A loop phenylalanine is the landmark of this site on a Uma2 family endonuclease from Methylococcaceae: the starting nanobody gathers both framework and CDR3 side chains around it. Another target phenylalanine meets CDR1 and CDR2, and a stretch of helix and a strand with its adjoining loop supply most of the remaining surface.

Target sequence: MRLTHFLSALVFGKAIVSVQNPLQLGDLSEPEPDFTLLKPNADFYCSRHPNANDVLLLIEVADSSLSFDQNQKLRLYATHNIPEYWLMNLNDPCVEIYRQPHGDCYGEKTALRVGDSITLSQLDQITINIADIL

Starting nanobody: EVQLVESGGGLVQPGGSLRLSCAASGSISDVLEMAWYRQAPGKGRELVAGINFDDKKLYADSVKGRFTISRDNAKNTLYLQMNSLRPEDTAVYYCAFIVIRPGSDPITAYWGQGTLVTVSS

Predicted structure:
């Protein structure tokens, strides 16, 4: 709930926050990412589930950055060209930031910690301090 | 579940004023944003004004300075004060309450039935 309210207030009027809701990735995949920032949509995706082209940022929260499930998710999101993917590791507190999807991997990876900040690649007026989300 | 009922629409001359109300019934927990949208005949639905749980407000450029969004939490009611109305403001106005409902509908907005505003001389 804390991250939901933080994101909602931060992106008000600029993106729709989705929490553990279906995301249509191709014909065979419909993951439910922990958090997604979606392009504004006047009917709030009532007529269809969002797809990869609607995604501005996708966030998964995990105990570890190297689990088998997280590797599969990373490949899924890269394959469908999700432009920015964050893996939040709550136990070794950091946020792994993936950008530049190409094939089944991302060309850019950065690990940020408390004290760091980042500006979203798809919402360049929005900057997040990592201390506010870890 | 939430039921929304809009009121306050009607016929008004250019330059006139109307105040729209949207009363919510039922449980309104987890409502993060409330908004007014409008749809003119043959046009798509467009955002007019929004207000979030922190009382941050936003307005479409076409209505800035003329329309004011507000809410009354005790009454679970959303308002739109529309001043200096113009013929291009003619539309059906809808209120929307934006919620997150885990485990059922992922991105959920409750919509009212709409109230017609006609601005003509």
């Amino acid at each position: 709930m804390r991250l939901t309210h933080f994101l909602s207030a931060l992106v008000f009027g600029k993106a729709i926050v989705s929490v553990q809701n279906p995301l249509q990735l191709g014909d065979l995949s419909e993951p439910e990412p922990d958090f997604t920032l979606l392009k504004p949509n006047a009917d709030f995706y009532c007529s269809r589930h969002p797809n990869a082209n609607d995604v501005l940022l996708l966030i998964e929260v995990a105990d570890s950055s190297l689990s088998f499930d997280q590797n599969q998710k990373l490949r899924l999101y890269a394959t469908h060209n999700i432009p920015e993917y964050w893996l939040m590791n709550l136990n070794d507190p950091c946020v792994e930031i993936y950008r530049q999807p190409h094939g089944d991997c991302y060309g850019e990876k950065t690990a940020l910690r408390v004290g760091d900040s980042i500006t979203l690649s798809q919402l360049d007026q929005i900057t997040i301090n990592i201390a506010d989300i870890l | 579940e939430v039921q929304l009922v809009e009121s306050g629409g009607g016929l008004v001359q250019p330059g006139g004023s109307l105040r729209l109300s949207c009363a919510a019934s039922g449980s309104i927990s987890d409502v993060l944003e409330m908004a007014w949208y409008r749809q003119a005949p043959g046009k798509g639905r467009e955002l007019v004004a929004g207000i979030n749980f922190d009382d941050k407000k936003l307005y479409a450029d076409s209505v800035k300075g003329r329309f004011t969004i507000s809410r009354d939490n005790a009454k679970n009611t959303l308002y739109l004060q529309m001043n200096s109305l113009r013929p291009e403001d003619t539309a059906v106005y809808y209120c929307a309450f934006i919620v997150i409902r885990p485990g059922s509908d992922p991105i959920t907005a409750y919509w009212g039935q709409g109230t017609l505003v006609t601005v003509s001389s």

Every structure and every verdict on binding here comes from prediction, with nothing measured. Residues are numbered sequentially along each chain, not by an antibody scheme, which makes the landmark Phe44 and the other ring Phe12. Each trial mutates the incumbent, the best design so far, and is compared with it.

## Trial 1: I98V

Ile98, in the binder's CDR3, rests against the target's Phe44, and I98V shortens it by one carbon. The model says the mutation leaves the interface about as strong as before. Val98 still reaches Phe44, which probably explains the tolerance, although some neighbouring contacts rearrange. The starting design remains the incumbent.

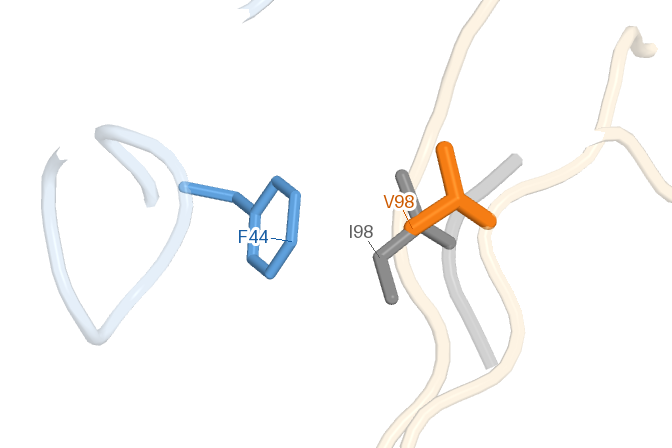
I98V beside the target's Phe44, with the old side chain in gray, the new one in orange and the target in blue. The close-ups each come from a single predicted structure, whose polar contacts are dashed; a bond that most other predictions lack is treated as absent in the text.

## Trial 2: L32W, I51P and L58R

Leu32 in CDR1 lies against the target's helical His5, while in CDR2 Ile51 grazes the target's Phe12 and Leu58 leans on it. Once L32W, I51P and L58R are introduced, the nanobody is predicted to become a far weaker binder. The model cannot place it with confidence, so there are no new contacts to read. A bulky indole, a proline that could disturb the backbone and a charge in place of a hydrophobic contact are all plausible culprits. None is kept.

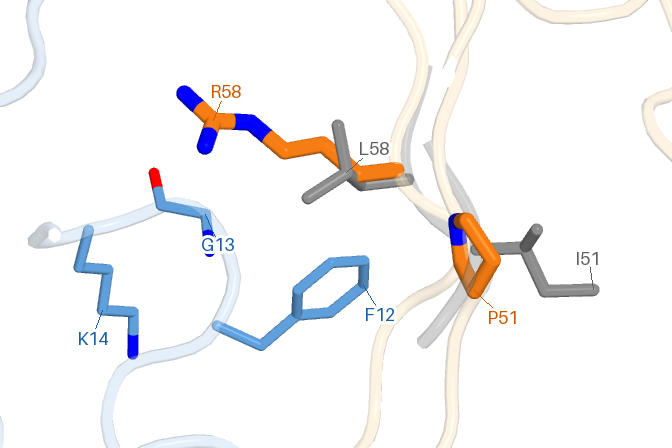
L58R and I51P, with the variant laid onto the earlier design's pose near the target's Phe12, Gly13 and Lys14.

## Trial 3: L58I, I98Q and P106R

The binder's Leu58 contacts the target's Phe12, and its Ile98 contacts Phe44. Pro106, in CDR3, sits against the target's Asn21 and Pro22, with a backbone hydrogen bond to Asn21. Per the model, L58I, I98Q and P106R together probably boost affinity by a large margin.

Ile58 and Gln98 keep their aromatic partners. Arg106 trades the proline's contacts for a hydrogen bond to the backbone of the target's Gln20 and a salt bridge with the target's Glu32. The pose shifts too: the binder's Ile100 moves from Val19 to Thr4 on the target, and its Ile107 leaves Ser18 and picks up Thr4 and Val17. A long cationic side chain reaching a carboxylate is the most tempting explanation, but the trial does not isolate it. All three mutations pass into the new incumbent.

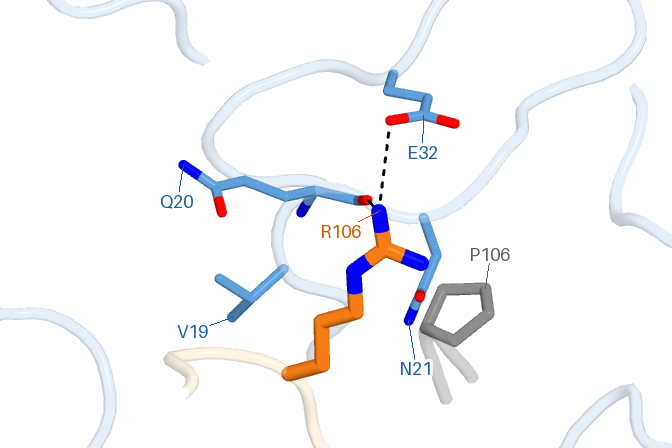
P106R, with the old binder laid onto the new pose beside the target's Val19, Gln20, Asn21 and Glu32.

## Trial 4: F53V, A96F and D105G

Phe53 in CDR2 covers His5 and Ala9 of the target helix. In CDR3, Ala96 only brushes the target's Phe44, as Asp105 does Val19 and Gln20. In the prediction, what F53V, A96F and D105G do to this binder is lower its affinity.

Val53 has no stable partner, and Gly105 merely skims the target's Arg2 and Val19. Phe96 does engage Phe44, but the binder's Ala109 loses its own contact there. Uncovering the helix may be the main cost, though a more flexible CDR3 could contribute. The incumbent stands.

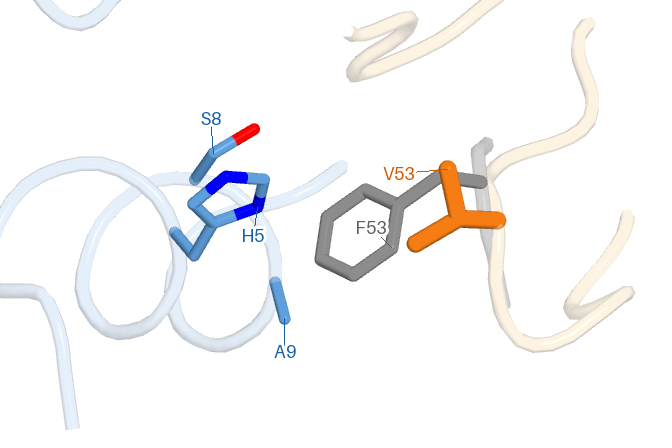
F53V opposite the target's His5, Ser8 and Ala9.

## Trial 5: D30E, Q98F and I107Y

In the incumbent, Asp30 of CDR1 hydrogen-bonds to the target's His5, Gln98 meets Phe44, and Ile107 nestles among the target's Thr4, Val17 and Val19. The model says D30E, Q98F and I107Y greatly weaken the interface. No reliable pose emerges. The new aromatic rings may crowd CDR3, but their effects cannot be separated from that of the longer acid, and the set is dropped.

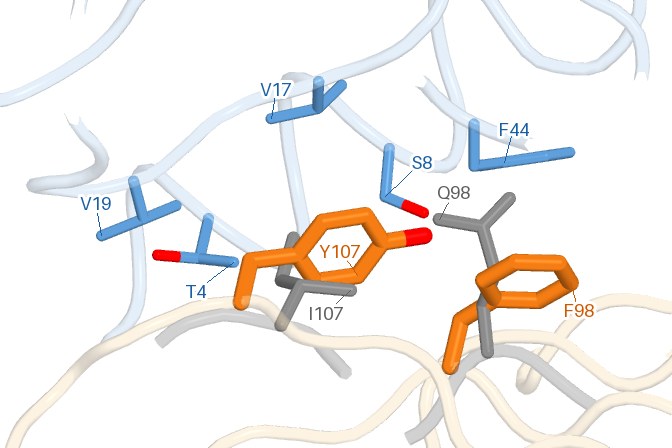
I107Y and Q98F with the target's Thr4, Ser8, Val17, Val19 and Phe44.

## Trial 6: D54L

Asp54 in CDR2 makes only glancing contact with the target's Ala9. Once D54L is introduced, the nanobody becomes a tighter binder in the prediction. Leu54 touches Ala9 just as lightly, so the contacts do not explain the gain. Possibly it helps to remove a charge from beside a nonpolar patch, where it would lose water without finding a partner. D54L joins the incumbent.

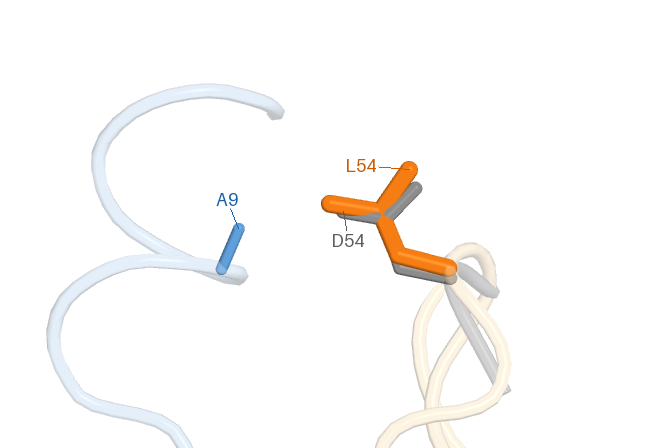
D54L near the target's Ala9.

## Trial 7: F53L

F53L replaces the binder's ring over the target's His5 and Ala9 with a smaller aliphatic group. Per the model, it probably lowers affinity sharply. Leu53 loses Ala9 and scarcely reaches His5. Hydrophobicity alone seems insufficient: spanning these residues, a helical turn apart, appears to take the ring's length and flat face, which also fits the loss of contact with valine. Phe53 stays.

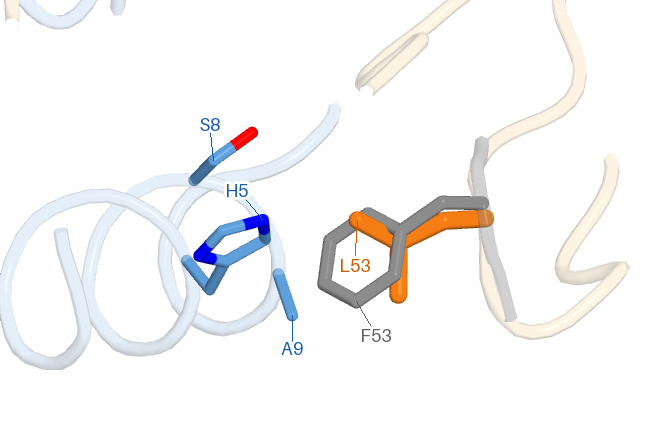
F53L alongside the target's His5, Ser8 and Ala9.

## Trial 8: I100H

Ile100 in CDR3 leans on the target's Thr4. The computed effect of I100H on this binder is a large drop in affinity. Yet His100 hydrogen-bonds to the target's Arg2 and lies against Arg2, Thr4 and His5. Elsewhere the binder's Arg106 gains a hydrogen bond to Asn21, while its Leu32 loses touch with Ser8. These contacts do not readily account for the result; perhaps partly burying a polar ring costs more than the new bonds repay. The incumbent keeps Ile100.

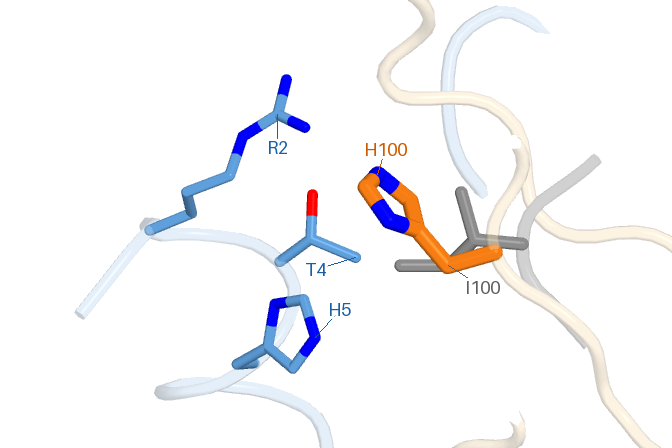
I100H among the target's Arg2, Thr4 and His5.

## Trial 9: D105P

In the current incumbent, Asp105 of CDR3 forms a salt bridge with the target's Arg2. The model says D105P strengthens the interface.

Pro105 gives up the bridge and settles against the target's Gln20. Its neighbours close in on the target's Asn21, Arg106 by packing and Ile107 through a backbone hydrogen bond. Meanwhile the binder's Asp30, Leu32 and Ile100 lose their respective links to His5, Ser8 and Thr4 on the target helix. Proline may hold CDR3 in a shape that suits the target loop, which the glycine of trial 4 would not be expected to do. D105P is carried forward.

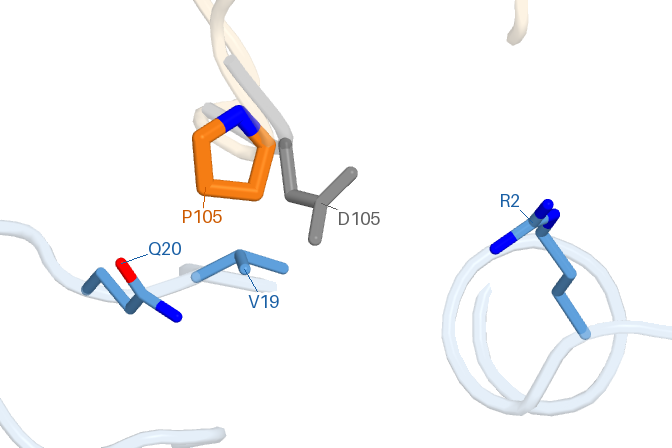
D105P with the target's Arg2, Val19 and Gln20.

## Trial 10: L32Y

Leu32 in CDR1 now rests on the target's His5. Once L32Y is introduced, the nanobody is expected to bind far more weakly. Tyr32 spreads over the target's Thr4, His5 and Ser8 and hydrogen-bonds to His5, and the binder's Phe53 also picks up Ser8. The added contacts give no sign of the penalty, but a large ring with a polar tip may be awkward to accommodate so close to the helix. The mutation is discarded.

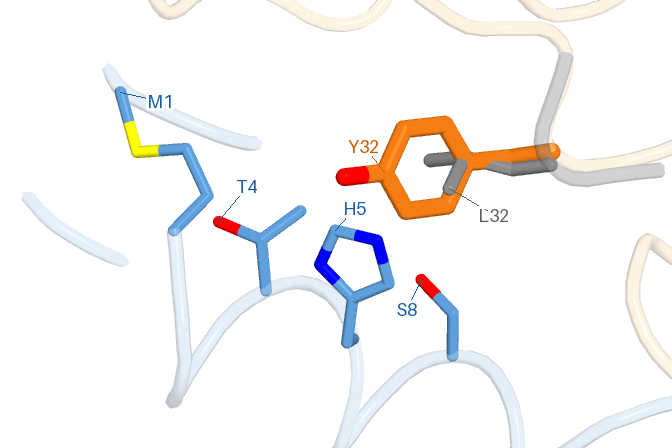
L32Y beside the target's Met1, Thr4, His5 and Ser8.

## Trial 11: L32F

L32F swaps the same binder leucine, against the target's His5, for a ring without the hydroxyl. Per the model, it probably lowers affinity, though less severely than tyrosine. Phe32 likewise covers the target's Thr4, His5 and Ser8, and the binder's Phe53 again gains Ser8. The comparison suggests that the ring itself carries a cost and that the hydroxyl adds to it despite its hydrogen bond. Leu32 remains.

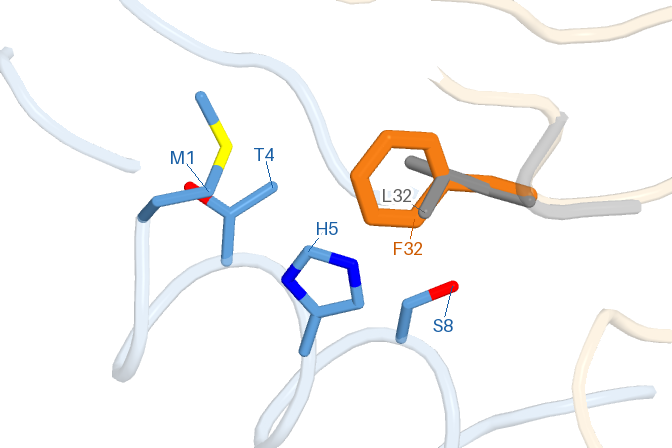
L32F next to the target's Met1, Thr4, His5 and Ser8.

## Trial 12: I107F

Ile107 in CDR3 fits against the target's Thr4, Val17 and Val19 while its backbone bonds to Asn21. What I107F does to this binder is cut its predicted affinity steeply. Phe107 lies along Val17, Ser18 and Val19 of the target strand, without the Thr4 contact or the hydrogen bond, and the binder's Pro105 comes off Gln20. The larger side chain probably levers CDR3 out of register. The incumbent is unchanged.

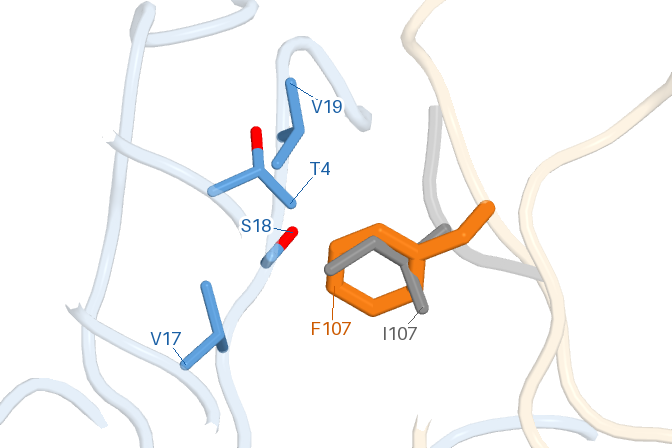
I107F with the target's Thr4, Val17, Ser18 and Val19.

## Trial 13: L32R

L32R puts a long, charged side chain where the binder's leucine meets the target's His5. The model says it weakens the interface severely. Arg32 finds no lasting contact, and the pose moves. The binder's Phe53 slides from Ala9 to Ser8 and its Ile100 gains Thr4 and Val19, while the target's Gln20 loses both its contact with Pro105 and its hydrogen bond from Arg106. Taken with the aromatic variants, this suggests that position 32 suits a compact aliphatic residue. Leucine is retained.

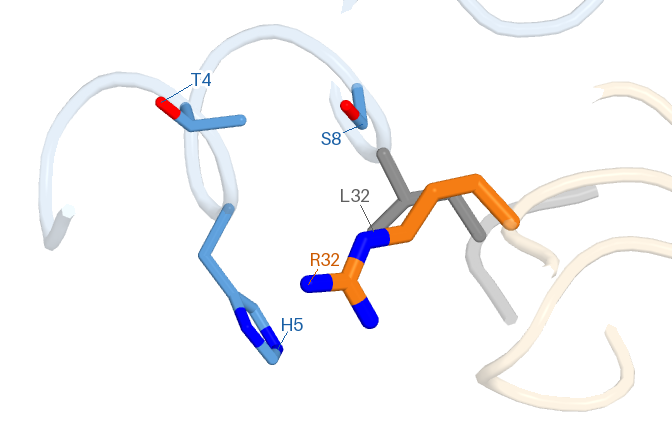
L32R near the target's Thr4, His5 and Ser8.

## Trial 14: D30V

Asp30 in CDR1 by now only grazes the target's His5. Once D30V is introduced, the nanobody is predicted to bind neither appreciably more tightly nor more weakly. Val30 makes firmer contact with His5, but the binder's Pro105 and Arg106 lose their packing against Gln20 and Asn21, respectively. The changes may cancel, and the incumbent stays.

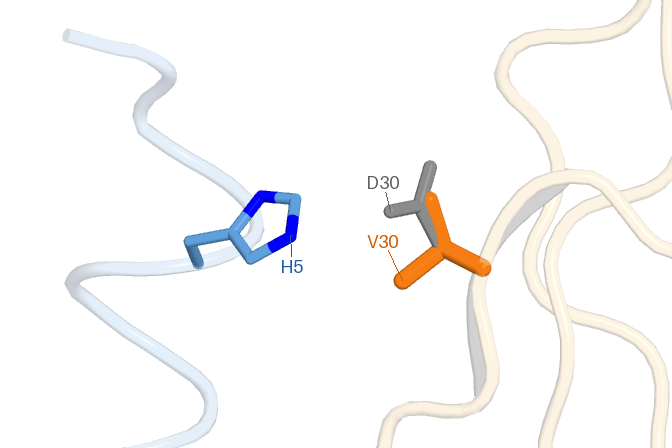
D30V beside the target's His5.

## Trial 15: K56R

Lys56 in CDR2 lies against the target's Phe12. Per the model, K56R probably does little to affinity. Arg56 keeps the same contact, presumably because either long, cationic side chain can stretch along an aromatic ring. The mutation is not adopted.

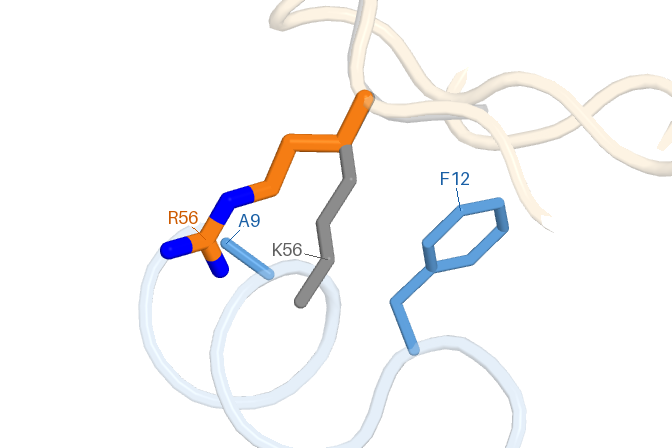
K56R with the target's Ala9 and Phe12.

## The resulting design

The best design is the incumbent from trial 9, which carries D54L, L58I, I98Q, D105P and P106R. It is predicted to bind far better than the starting nanobody, and its interface is modelled with confidence.

Final sequence: EVQLVESGGGLVQPGGSLRLSCAASGSISDVLEMAWYRQAPGKGRELVAGINFLDKKIYADSVKGRFTISRDNAKNTLYLQMNSLRPEDTAVYYCAFQVIRPGSPRITAYWGQGTLVTVSS

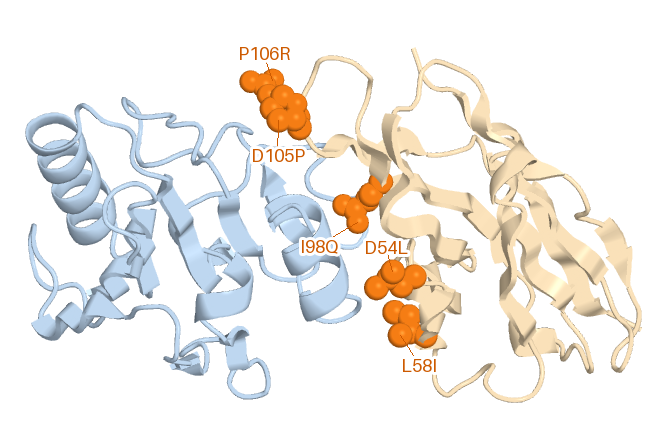
The whole final complex, with the target in pale blue, the binder in pale orange and the side chains that differ from the start as orange spheres.

The predictions favor a binder that covers both target phenylalanines. Phe44 is met by the binder's Tyr37, Gln98, Ala109 and Trp111, and Phe12 by its Glu33, Asn52, Lys56 and Ile58. Conservative changes at 56 and 98 appear to be tolerated.

Along the target helix, the model prefers a compact aliphatic leucine at binder position 32, an aromatic ring at 53, and leucine over aspartate at 54, while position 30 accepts aspartate or valine. In CDR3 it favors proline at 105 against the target's Gln20, and isoleucine at 107 between helix and strand with its backbone bonded to Asn21. Arginine at 106, reaching the target's Glu32, belongs to this arrangement, although it is never tested alone.

The changes to avoid, on these predictions, are a ring or an arginine at 32, a smaller side chain at 53, histidine in place of Ile100 and aromatic bulk at 107, even where the substitution appears to add contacts.